# A nanobody interface with the Synechocystis phosphatase slr0328

The target was the putative low molecular weight protein-tyrosine-phosphatase slr0328 from Synechocystis sp.

Target sequence: MKLLFVCLGNICRSPAAENIMNAQIDQAGLGAKIVCDSAGTSSYHVGDSPDRRMTESLKKRGYRVQGRARQFFPEDFAEFDLILAMDGDNYRNILAQDPAGQYHHKVKMICDYTEKFGDREVPDPYYGGQAGFEHVIDLLEDACGNLLTSLGKELVN

Starting nanobody, numbered sequentially along the chain: QLQLVESGGGLVQAGGSMRLSCAASRNDDIYQMGWHRQAPGKQRELVAKINDDETFYADSVKGRFTISRDNTKNTVYLQMNSLKVEDTAVYYCAASLDDDYDFYWGQGTQVTVSS

In silico complex, binder last:
Amino acid sequence: MKLLFVCLGNICRSPAAENIMNAQIDQAGLGAKIVCDSAGTSSYHVGDSPDRRMTESLKKRGYRVQGRARQFFPEDFAEFDLILAMDGDNYRNILAQDPAGQYHHKVKMICDYTEKFGDREVPDPYYGGQAGFEHVIDLLEDACGNLLTSLGKELVN
Amino acid sequence: QLQLVESGGGLVQAGGSMRLSCAASRNDDIYQMGWHRQAPGKQRELVAKINDDETFYADSVKGRFTISRDNTKNTVYLQMNSLKVEDTAVYYCAASLDDDYDFYWGQGTQVTVSS
């Protein structure tokens, strides 16, 4: 099972989702069955490290943060089993890379998996100050946990 | 309010060379400058970028293209050598005033590589 988390720039939301999910996969002992990665819908930050403020917030919670931003490309549809958009713009931009619709069934909103929060999208934390970064992490912890539980049931069956 | 003006595009034969320039209007606070391109029917993609710490190149252009910036950091250049037909695109200059999300774009210059 290969998961891809996608936001706009691949420096805040999708690296956070990747690192949170990796920690949850390791804690569940599923590292041999589930792997994940992240990408961005734009070229803006390709090659950049994750946002410094997001990195600080994640490290304070004990997460590892590493890697550089990359862009989402149509080849990712074949490589990944599930593609998780952070917001509606991400979702639409991913679908636009598959005009024939062959892979649209792989694309989901990550907030479809939230249970503790009413949010329908992961907000861009860039302009929201420190509280914005903490909210994004809280939201992704909930959504990733529920997604992992769902995937664990499918893998057993 | 930052304005970026590209120059140097045009028609060139495959195997040829071309140099693009981009000048920023009035601001010395520029952290990063770079070049992106968009071919017909494709998404815009990074070509190369430069800041105080490093240069970065897309894999498709490594060894063929060189990005550089003048001493004032307001002008960026792209030297394109060994051009291929697949390098045909509109080339956009981009600049960032800090290491965050705020990018400024030029209007683009067409590069056409003929076989």
């Amino acid at each position: 099972m290969k998961l891809l988390f996608v936001c706009l720039g691949n420096i805040c939301r999708s690296p956070a989702a990747e690192n949170i999910m990796n920690a949850q996969i390791d804690q569940a002992g599923l590292g041999a069955k589930i792997v994940c990665d992240s990408a961005g819908t734009s070229s803006y930050h390709v090659g950049d490290s994750p946002d410094r403020r997001m990195t600080e917030s994640l490290k304070k919670r004990g997460y590892r943060v590493q890697g550089r931003a990359r862009q989402f490309f149509p080849e990712d549809f074949a490589e990944f089993d599930l593609i998780l958009a952070m917001d509606g713009d991400n979702y639409r931009n991913i679908l636009a890379q598959d005009p024939a619709g062959q892979y649209h069934h792989k694309v989901k909103m990550i907030c479809d998996y939230t249970e503790k929060f009413g949010d329908r999208e992961v907000p861009d934390p860039y302009y929201g100050g420190q509280a914005g970064f903490e909210h994004v992490i809280d939201l992704l912890e909930d959504a990733c946990g529920n997604l992992l539980t769902s995937l664990g049931k499918e893998l057993v069956n | 309010q930052l304005q970026l003006v590209e120059s140097g595009g045009g028609l060139v034969q495959a195997g040829g060379s071309m140099r693009l320039s981009c000048a920023a209007s009035r601001n010395d606070d520029i952290y990063q400058m770079g070049w992106h391109r968009q071919a017909p029917g494709k998404q815009r993609e990074l070509v190369a970028k430069i800041n105080d710490d490093e240069t970065f190149y897309a894999d498709s252009v490594k060894g063929r293209f060189t990005i550089s910036r003048d001493n004032t950091k307001n002008t960026v250049y792209l030297q394109m050598n060994s051009l291929k037909v697949e390098d045909t695109a509109v080339y956009y200059c981009a600049a960032s005033l800090d290491d965050d999300y705020d990018f400024y774009w030029g209007q683009g210059t067409q590069v056409t590589v003929s076989s």

All structures and binding effects described here were predicted by computation, and none was measured experimentally.

## The CDRs facing target residues 44 to 48

With Q32->Y/F103->Y, predicted binding was essentially unchanged, and the starting design remained the parent sequence. In CDR3, Y103 lay against target Y44 and H45 as phenylalanine had, adding a hydrogen bond to target D48. In CDR1, Y32 only grazed the target, like the glutamine before it. Contacts elsewhere came and went, perhaps offsetting the new bond.

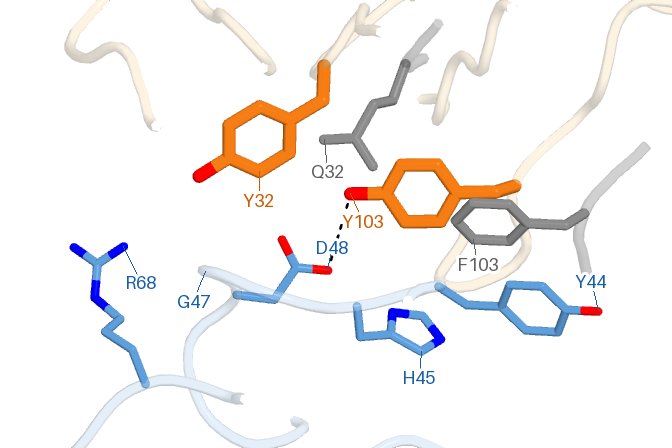
Q32->Y/F103->Y near target Y44, H45 and D48, with old side chains gray, new ones orange and target residues blue. These views use one predicted model apiece and draw its polar contacts as dashes; the discussion ignores those that don't recur across predictions.

The mutant F56->Y/Y101->S was a poorer predicted binder and was dropped. In CDR2, Y56 preserved the packing against target V46 and G47. In CDR3, Y101 had rested on target H45, whereas S101 contacted target Y126 and Y127. Losing a large side chain at 101 may have been the cost, although neither swap was tested alone.

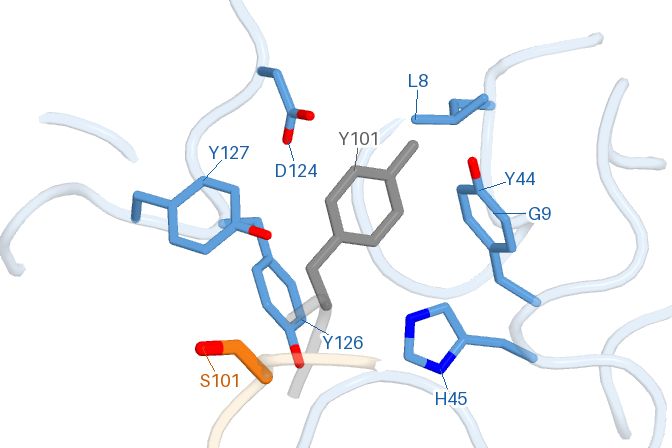
Y101->S with target residues including H45, Y126 and Y127.

F56->L/S96->D improved predicted binding and became the parent sequence. In CDR3, S96 had lacked a steady partner, but D96 packed against target Y44 and hydrogen-bonded to it, despite sitting near the like charge of target D48. L56 merely brushed target V46 and G47, where phenylalanine had packed. Engaging the tyrosine plausibly outweighed both the repulsion and the looser packing, but the gain belonged to the pair.

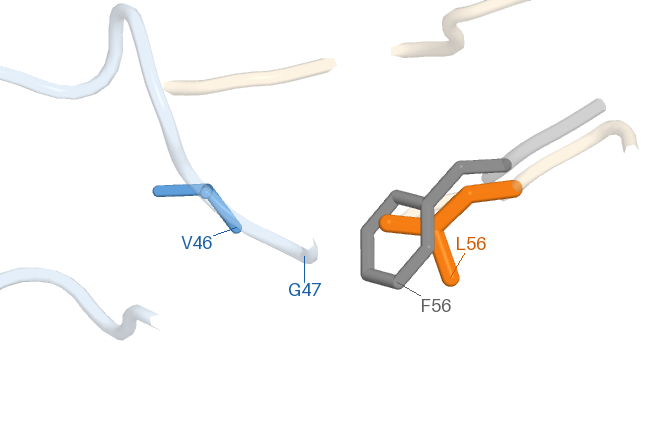
F56->L beside target V46 and G47.

## The charged residues of CDR2 and CDR3

Computed binding went down sharply with K49->D/F103->L, which was discarded. In CDR2, K49 had formed a salt bridge with target D48 and a hydrogen bond to the backbone of target V46, while F103 had leaned on target Y44. An aspartate at 49 would be expected to repel the lysine's acidic partner. However, the mutant could not be placed reliably, so its contacts and the share of each swap were unknown.

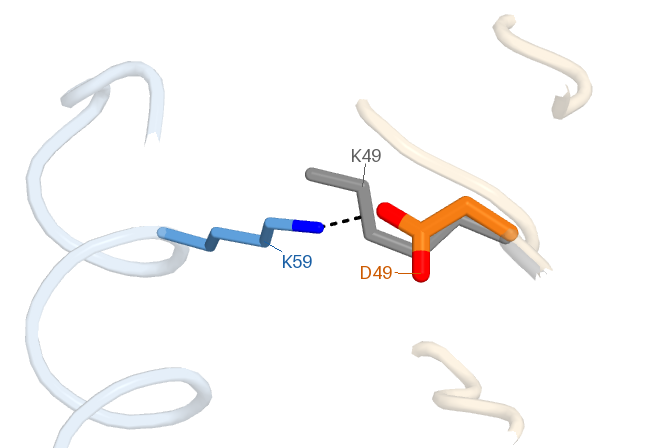
K49->D near target K59, with the old binder superimposed on the new pose.

D52->E/D102->P slightly reduced predicted binding, leaving the parent sequence in place. Neither acid at CDR2 position 52 held a lasting contact. P102 packed against target Y126, whereas D102 had only skimmed target Y126 and Y127, and binder D100 gained a salt bridge to target R52. These contacts did not explain the small loss, though proline may have constrained the loop unfavorably.

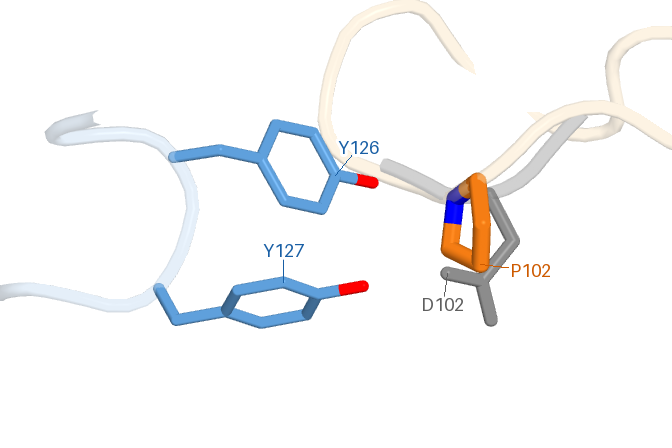
D102->P next to target Y126 and Y127.

D102->I/F103->R gave a far poorer predicted binder and was also rejected. In the parent sequence, D102 had sat loosely by target Y126 and Y127, with F103 against target Y44. No dependable binding arrangement emerged for the mutant. Removing an acid and adding a base next to it changed the local charge considerably, which may have unsettled CDR3 on this aromatic surface.

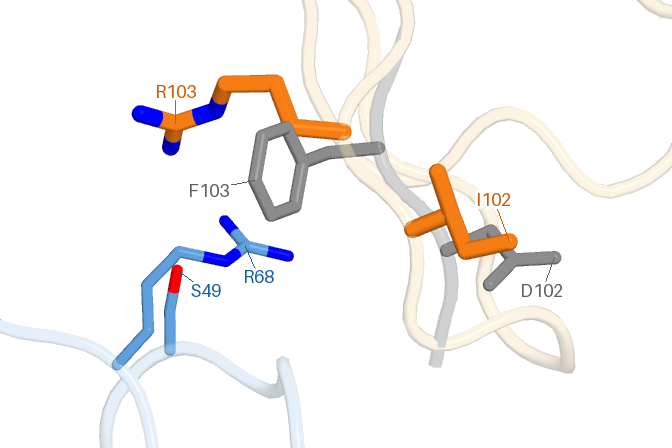
D102->I/F103->R with target S49 and R68, the old binder overlaid on the new pose.

After E54->D/Y101->F, predicted binding stayed about level, and the swaps were not kept. The salt bridge from CDR2 residue E54 to target R68 disappeared, probably because aspartate has a shorter reach. F101 retained the tyrosine's packing and backbone hydrogen bond with target Y126 and also met target R53. Either the effects cancelled or both were small.

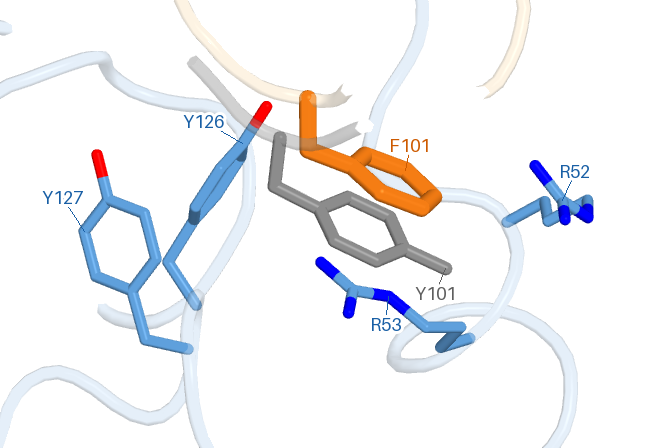
Y101->F among target R52, R53, Y126 and Y127.

## CDR3 and the target tyrosines

L56->I/D100->Y left computed binding about the same, so the parent sequence stood. I56 settled against target G47, which leucine had only grazed. In place of an aspartate with no stable contact, Y100 packed against target I11 and H45 and hydrogen-bonded to target D124. The contacts did not explain the flat result, a reminder that a more extensive interface need not be a better one.

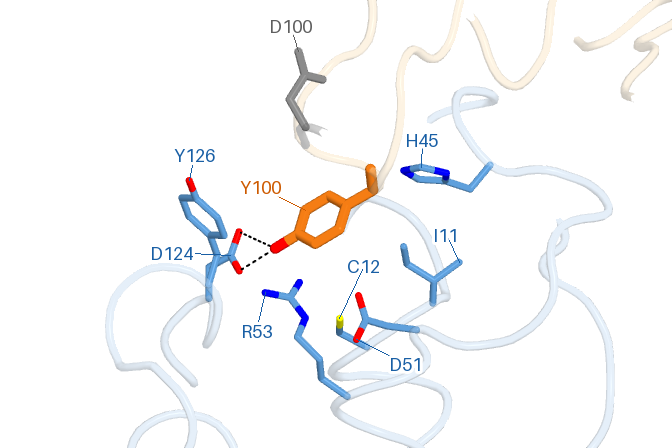
D100->Y near target I11, H45 and D124, with the old binder laid over the new pose.

The modelled interface deteriorated with D96->W/Y101->K, and this mutant was set aside. W96 rested on target H45, giving up the aspartate's hydrogen bond and packing with target Y44. K101 still lay against target Y126 and reached target Y127, to which its backbone hydrogen bond shifted. The lost hold on target Y44 was a plausible cause, as was placing a positive charge in the neighborhood of target R53.

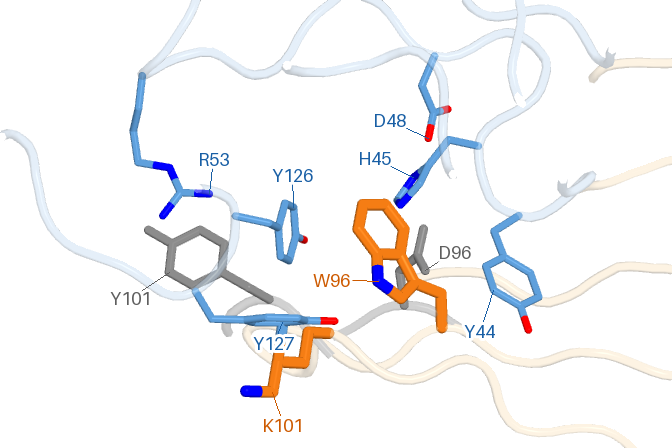
D96->W/Y101->K with target residues including Y44, H45, Y126 and Y127.

D96->S/D102->P reduced predicted binding and was not carried forward. Here serine kept the packing and hydrogen bonding that D96 had made with target Y44, while P102, like the aspartate before it, made only glancing contact. The contacts therefore offered little explanation. The earlier mutant containing P102 had lost less, hinting that aspartate was preferable at 96, though that mutant also carried a swap at 52.

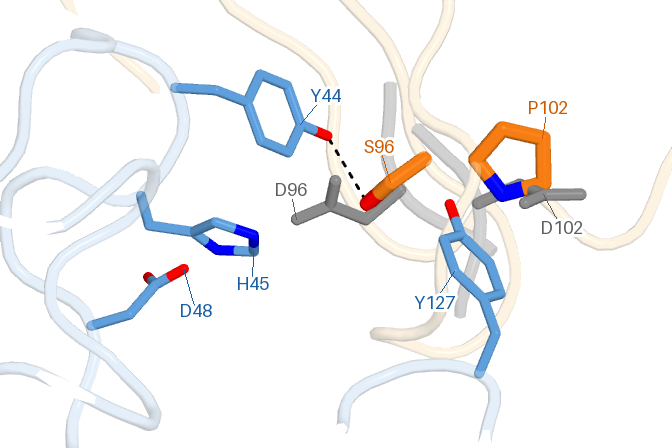
D96->S/D102->P beside target Y44, H45, D48 and Y127.

The single swap D98->E made a slightly better predicted binder, which became the parent sequence. Neither residue at this CDR3 position touched the target consistently, so no direct contact accounted for the small gain.

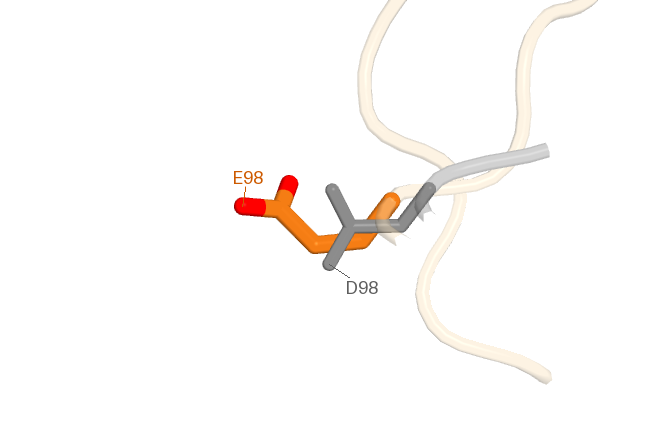
D98->E, with no target residue close enough to be drawn.

Computed binding went up with E98->D/F103->A, and this mutant took over as the parent sequence. Position 98 still had no steady partner, and A103 packed against target Y44 as phenylalanine had. Nearby, binder D102 gained hydrogen bonds to target Y126 and Y127, and the backbone of binder Y104 bonded to target Y44. Because E98->D simply undid the previous step, alanine was the only difference from the earlier F56->L/S96->D mutant and could be credited with the gain. Its small size probably let the loop settle closer to the tyrosines.

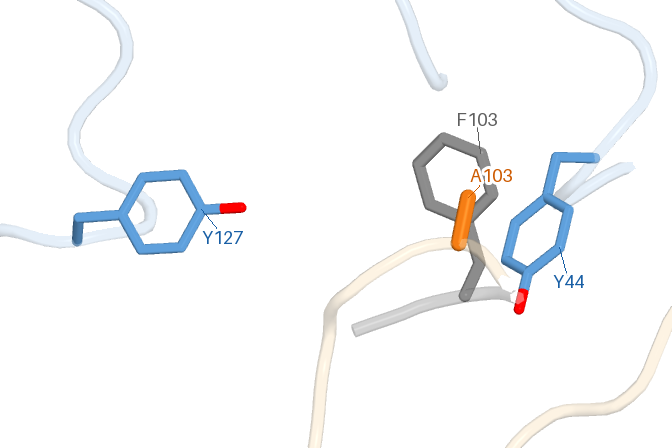
F103->A with target Y44 and Y127.

Predicted binding fell with D100->L/D102->V, so the parent sequence was retained. L100 made a backbone hydrogen bond to target Y126, which D100 had scarcely reached. V102 kept its own backbone bond to that tyrosine but lost the aspartate's bonds to target Y44 and Y127. Two hydrophobic side chains may have suited this loop less well than the two acids.

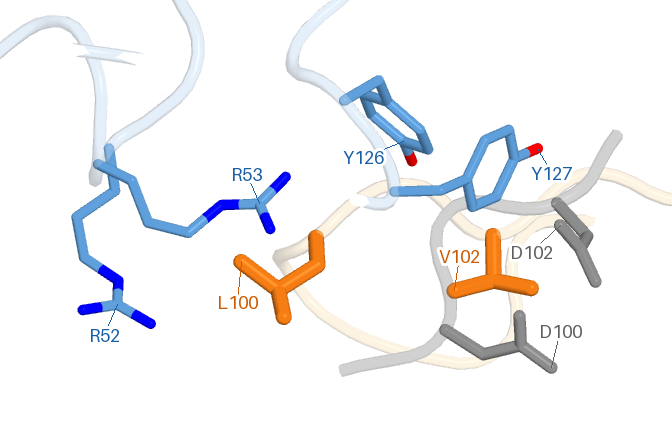
D100->L/D102->V near target R52, R53, Y126 and Y127.

With D102->S/A103->F, the modelled interface deteriorated greatly, and the mutant was discarded. S102 held the backbone bond to target Y126 but not the bonds to target Y44 and Y127. F103 touched target H45 as well as Y44, while framework residue Q43 lost its packing on target Q71 and Q97. Restoring the bulky ring probably undid the benefit of alanine, and serine may have added to the loss.

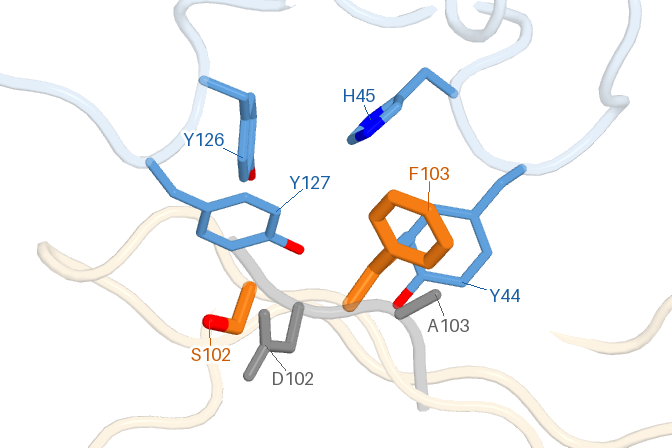
D102->S/A103->F among target Y44, H45, Y126 and Y127.

Y101->I left predicted binding practically unchanged and was not adopted. Tyrosine had packed against target R53 and Y126, whereas isoleucine lay against target Y126 and Y127. Binder D102 lost its hydrogen bonds to those tyrosines without evident cost. This suggested that the bonds were not decisive alone and that a sizeable aliphatic residue could replace the ring at 101.

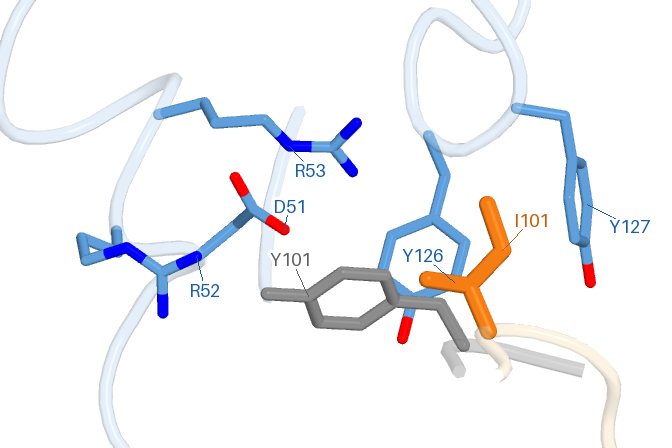
Y101->I with target residues including R53, Y126 and Y127.

## The whole interface

The best design carried F56->L/S96->D/F103->A. It was a far better predicted binder than the starting nanobody, and its interface was modelled with moderate confidence.

Final sequence: QLQLVESGGGLVQAGGSMRLSCAASRNDDIYQMGWHRQAPGKQRELVAKINDDETLYADSVKGRFTISRDNTKNTVYLQMNSLKVEDTAVYYCAADLDDDYDAYWGQGTQVTVSS

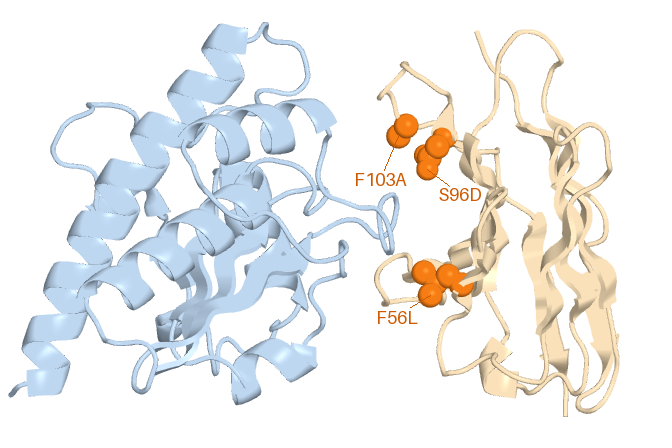
The final complex, with the target pale blue, the binder pale orange and side chains that differ from the start as orange spheres.

The predictions favored a CDR3 fitted closely around target Y44, with a small alanine at 103 and, less certainly, a hydrogen-bonding aspartate at 96. Binder H36, A94 and W105 also packed against that tyrosine. Toward target Y126 and Y127, they favored aspartate at 102 and a substantial uncharged residue at 101, whether tyrosine, phenylalanine or isoleucine. The positive binder residue K49 paired with target D48, while framework Q43 and L46, never varied, met target Q71 and V46, respectively. Binder positions 32, 54, 56 and 100 appeared more tolerant.

The predictions argued against restoring phenylalanine at 103. Mutants with an acid at 49, tryptophan at 96, serine or lysine at 101, leucine or arginine at 103, or any tested replacement of D102 also lost predicted binding, although each of those warnings rested on paired swaps.